Researcher: The target is a TonB family protein from Oxalobacteraceae: MFRHSSARKAALGFALACAMAGCAPLSGAQHDAGGVTQKALLDFNSCAKPMYPESDLRERHQGTVALDFKVGQDGKVTASKVQHSSGFAGLDEAARVALEKCSFKPALKDGQPVEAWTVVQYVWTLG

The starting nanobody, numbered sequentially along its chain, is: QVQLQESGGGLVMTGGSLRLSCAVSGRTFSISDMAWFRQAPGKEREFVSGMNLFDGSTYSADSVKDRFTISRDKTKNTVYLQMNSLKPEDTAVYYCAAGNRLSSVPSKDAKDFDYWGQGTQVTVSS

Modeller: Every structure and binding outcome here is computed rather than measured.

Researcher: Should the variant with S to V at position 32 bind worse than the starting design?

Modeller: No, it is predicted to bind better, and valine is carried forward. Both side chains at this CDR1 position rest against target F44, but valine probably suits the aromatic ring better than polar serine does. Binder F29 also gains contact with target L42.

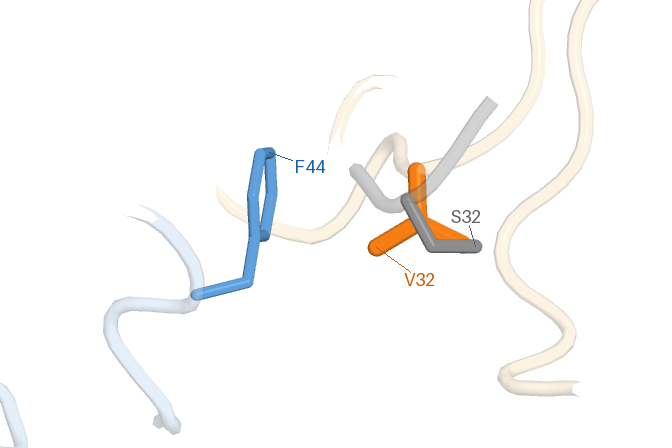
S to V at position 32 beside target F44, with the old side chain gray, the new one orange and the target blue. Here and below, any dashes link polar atoms that lie close in one sampled model; the text follows the consensus of the predictions, so the two can differ.

Researcher: What would you anticipate from R to T at position 101?

Modeller: A large decline in predicted binding, so arginine stays. In CDR3 it lies against target V123, which the shorter threonine only grazes. That lost reach may contribute, though it is a small change for such a drop.

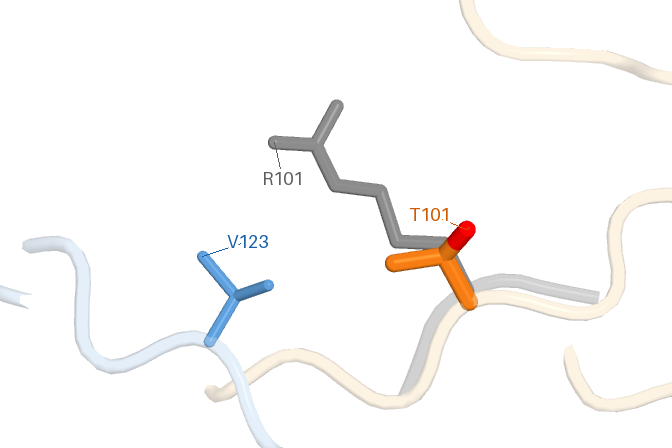
R to T at position 101, with target V123.

Researcher: Is S to R at position 30 expected to keep, gain or lose binding?

Modeller: It is expected to lose a great deal and is set aside. Arginine turns this CDR1 serine's faint contact with target L41 into real packing, but binder F29 loses target L42. A long, charged side chain may unsettle its neighbour on this nonpolar patch.

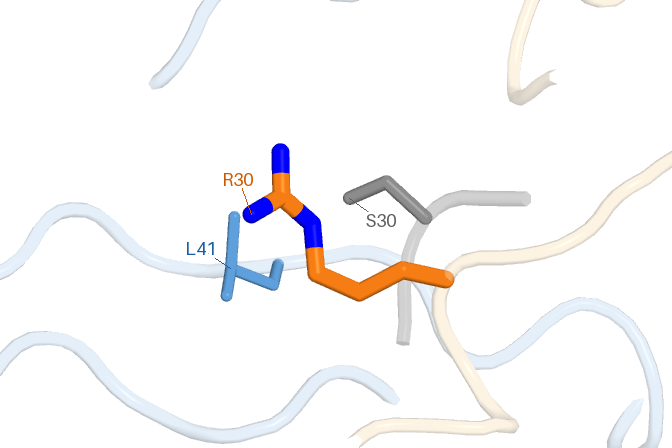
S to R at position 30, with target L41.

Researcher: Should I to R at position 31 bind worse than the best design so far?

Modeller: Yes, far worse by prediction, so isoleucine stays. Either residue only brushes target F44. Binder R27 gains target L41 while binder V32 loses F44, suggesting an unfavorable shift of CDR1.

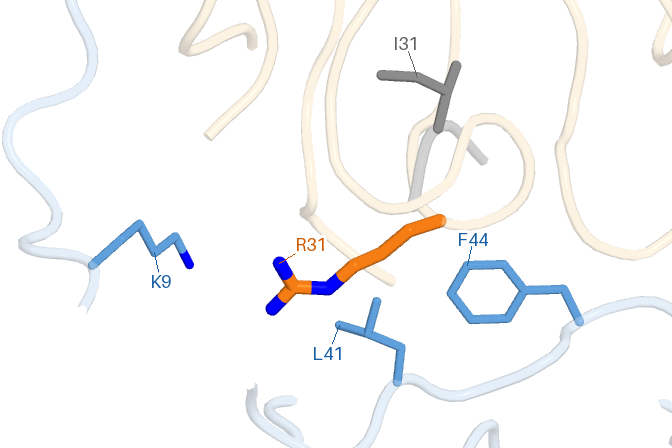
I to R at position 31, with target K9, L41 and F44.

Researcher: What would you expect from F to K at position 29?

Modeller: A steep fall in predicted binding, so we keep phenylalanine. Its ring in CDR1 lies against target L41, L42, D43 and K105. Lysine retains only K105, apparently giving up nonpolar cover while bringing like charges together.

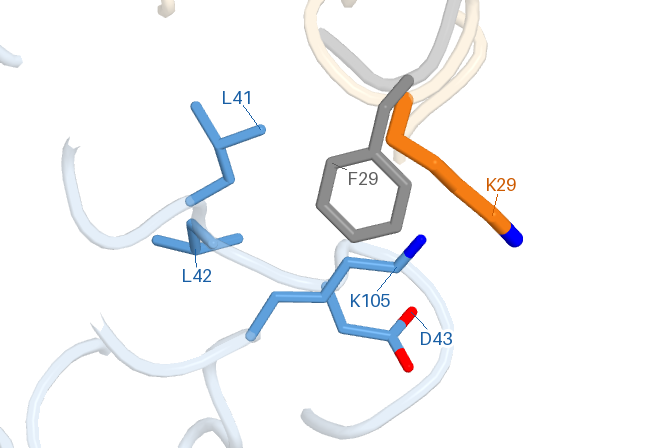
F to K at position 29, with target L41, L42, D43 and K105.

Researcher: Does L to W at position 102 keep, gain or lose binding?

Modeller: It is predicted to lose heavily, so leucine remains. Both residues pack against target Y122 and pair their CDR3 backbone with target V123. Tryptophan also reaches target L42, L99 and V120, so lost contacts cannot explain the result. Its ring may be too bulky here.

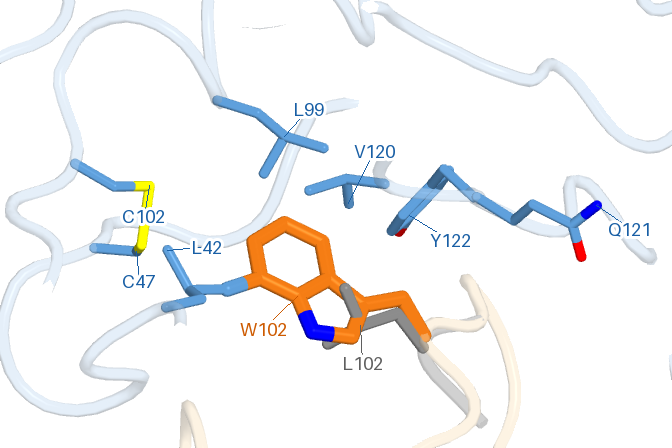
L to W at position 102, with target L42, C47, L99, C102, V120, Q121 and Y122.

Researcher: Would S to D at position 104 weaken binding?

Modeller: Yes, the predicted loss is large, and serine stays. This CDR3 serine hydrogen-bonds with target K49, Y122, V123 and T125, and nestles against Y52, Y122 and W124. Aspartate adds packing on T125 but loses Y52 and Y122, while binder F29 loses target L42 and D43. A charge among aromatic rings is probably costly.

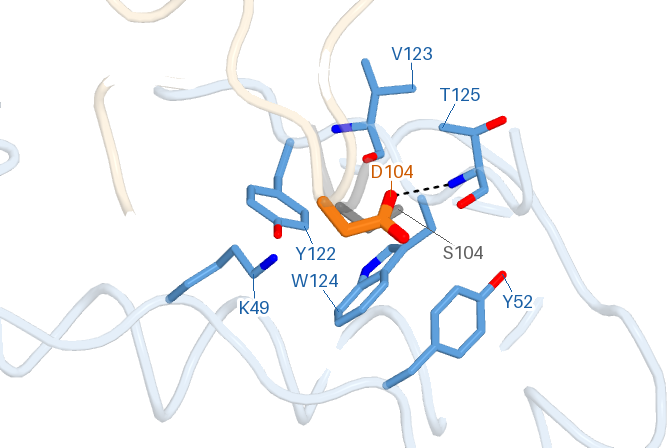
S to D at position 104, with target K49, Y52, Y122, V123, W124 and T125.

Researcher: What do you anticipate for F to W at position 54?

Modeller: A predicted improvement, and tryptophan is carried forward. In CDR2, phenylalanine contacts target F44, C47, A48, K49, P50 and L99. Tryptophan occupies the same site, extends to target Y122 and hydrogen-bonds to the backbone of F44 and C47. Its larger ring, with an NH that phenylalanine lacks, seems to suit this partly polar pocket.

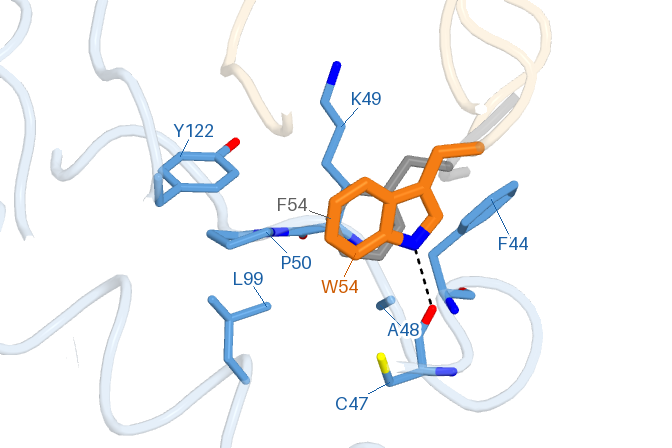
F to W at position 54, with target F44, C47, A48, K49, P50, L99 and Y122.

Researcher: Is K to R at position 108 likely to keep, gain or lose binding?

Modeller: It is predicted to keep about the same binding, so lysine stays. This CDR3 lysine only skims target G127, and arginine makes no lasting contact. The substitution preserves the charge at an apparently peripheral position.

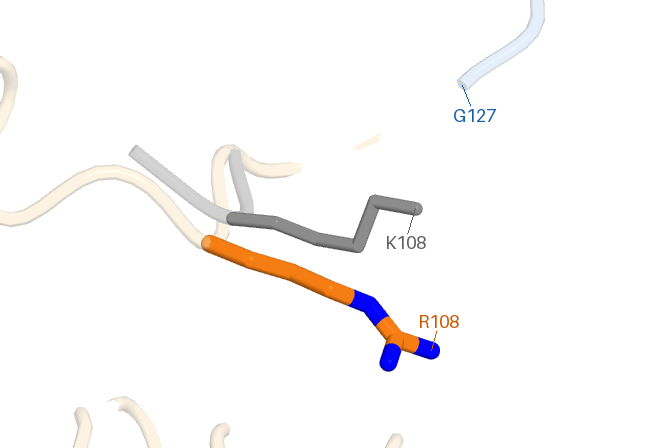
K to R at position 108, with target G127.

Researcher: With W54 now in the binder, should R to T at position 101 bind worse than the best design so far?

Modeller: No, about the same by prediction, and arginine is retained. Contact with target V123 fades just as before, so that alone cannot explain the earlier drop. Binder W54 may anchor the complex enough to tolerate the substitution.

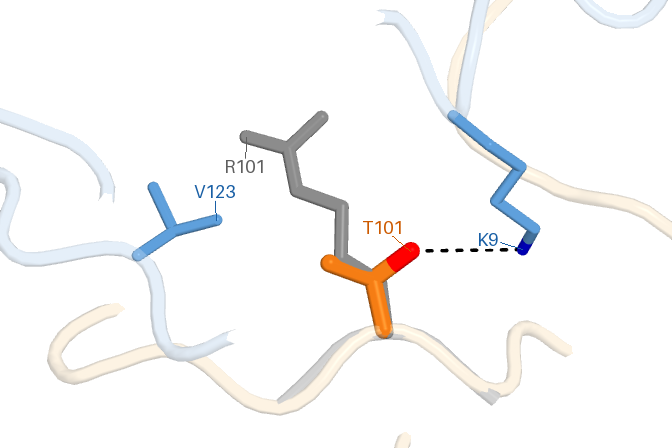
R to T at position 101, with target K9 and V123.

Researcher: What would you expect from W to Q at position 54 together with S to F at position 103?

Modeller: A large predicted decline, so neither is kept. Glutamine preserves the hydrogen bonds to the target backbone but packs only against F44. In CDR3, phenylalanine still touches target V123 but lacks serine's backbone hydrogen bond to target Y122.

Elsewhere, binder L102 gains target L99, but binder D55 loses its salt bridge to target K49, binder R101 loses V123, and binder S104 loses its bond to Y122. Emptying the pocket is a plausible cause, but the substitutions' effects cannot be separated.

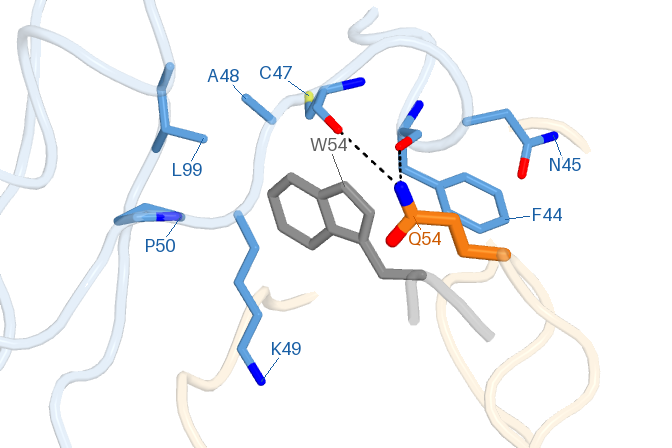
W to Q at position 54, with target F44, N45, C47, A48, K49, P50 and L99.

Researcher: Would V to A at position 32 keep, gain or lose binding?

Modeller: It is expected to keep roughly the same binding, and valine stays. Alanine still meets target F44. Given the earlier result with serine, nonpolar character may matter more here than size.

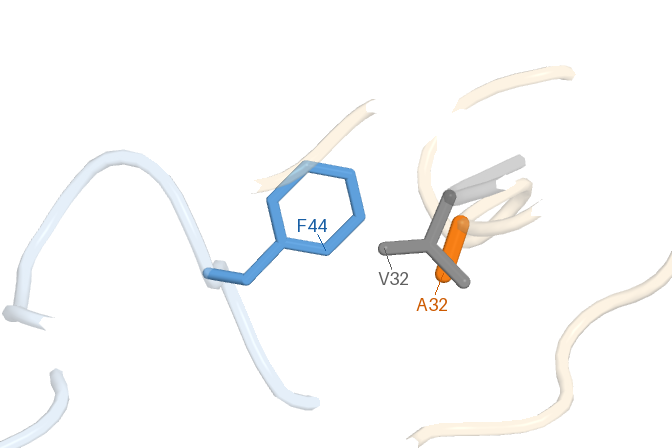
V to A at position 32, with target F44.

Researcher: Should N to T at position 100, combined with F to Y at position 113, bind worse?

Modeller: No, the variant is predicted to bind better, and both are carried forward. Neither CDR3 position touches the target steadily, before or after, although binder N52 now rests against target K49. The effect may come indirectly through loop shape, and neither substitution can be credited alone.

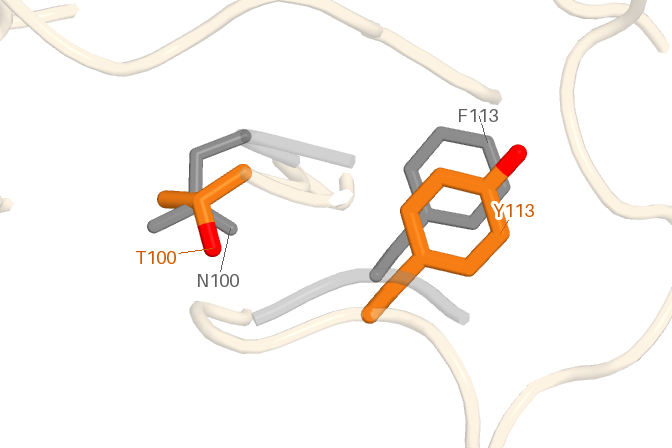
N to T at position 100 and F to Y at position 113, with no target residue close enough to draw.

Researcher: What would you anticipate from D to E at position 55?

Modeller: A decline in predicted binding, so aspartate remains. Both acids in CDR2 pack against target K49 and form a salt bridge with it, but with glutamate, binder N52 loses that lysine. The extra length may disturb the local fit.

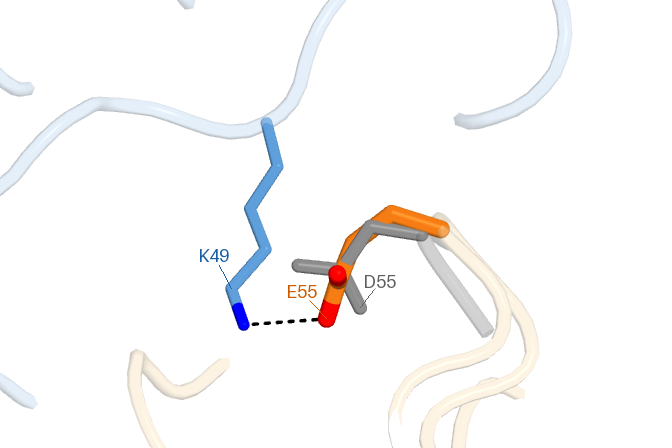
D to E at position 55, with target K49.

Researcher: Is I to P at position 31 expected to keep, gain or lose binding?

Modeller: It is expected to lose binding and is not kept. Proline, like isoleucine, hardly meets target F44. Binder S104 gains a hydrogen bond to the backbone of target V123, but binder F29 loses target L42, D43 and K105. Proline's rigid backbone may reshape CDR1.

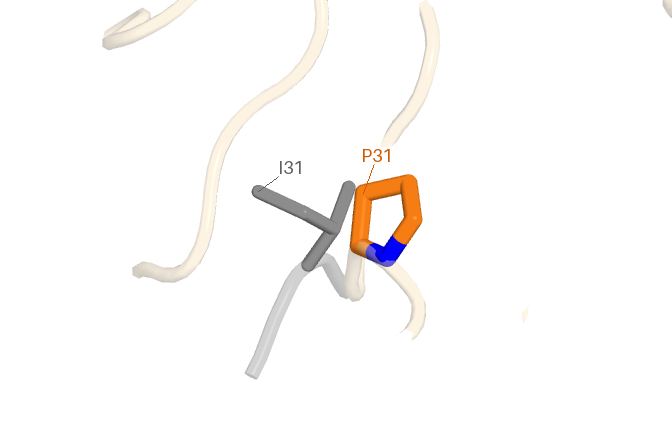
I to P at position 31, with no target residue close enough to draw.

Researcher: Which design comes out best overall?

Modeller: The one carrying V32, W54, T100 and Y113. It is predicted to bind far better than the start, with a confidently modelled interface: QVQLQESGGGLVMTGGSLRLSCAVSGRTFSIVDMAWFRQAPGKEREFVSGMNLWDGSTYSADSVKDRFTISRDKTKNTVYLQMNSLKPEDTAVYYCAAGTRLSSVPSKDAKDYDYWGQGTQVTVSS

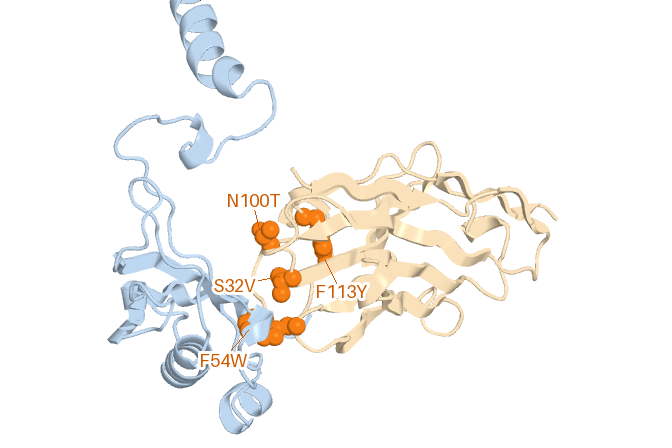
The final complex, with the target pale blue, the binder pale orange and side chains differing from the start as orange spheres.

Researcher: What does this target want from a binder?

Modeller: In CDR1, the predictions favor phenylalanine at 29 over target L41, L42, D43 and K105, and a small nonpolar residue at 32 against target F44. In CDR2, they favor tryptophan at 54, filling the pocket by target F44, P50 and L99 while bonding to backbone, and aspartate at 55 beside target K49.

In CDR3, they favor backbone pairing with target V123, using leucine at 102 and a small, neutral serine at 104, with binder V105 covering target T125 to G127. Binder T100 and Y113 are favored as a pair, and arginine is the safer choice at 101.

They disfavor the positive charges tried at binder positions 29 to 31, proline at 31, glutamate at 55, tryptophan at 102 and aspartate at 104. Extra contacts alone do not ensure better predicted binding, particularly when a substitution dislodges its neighbours.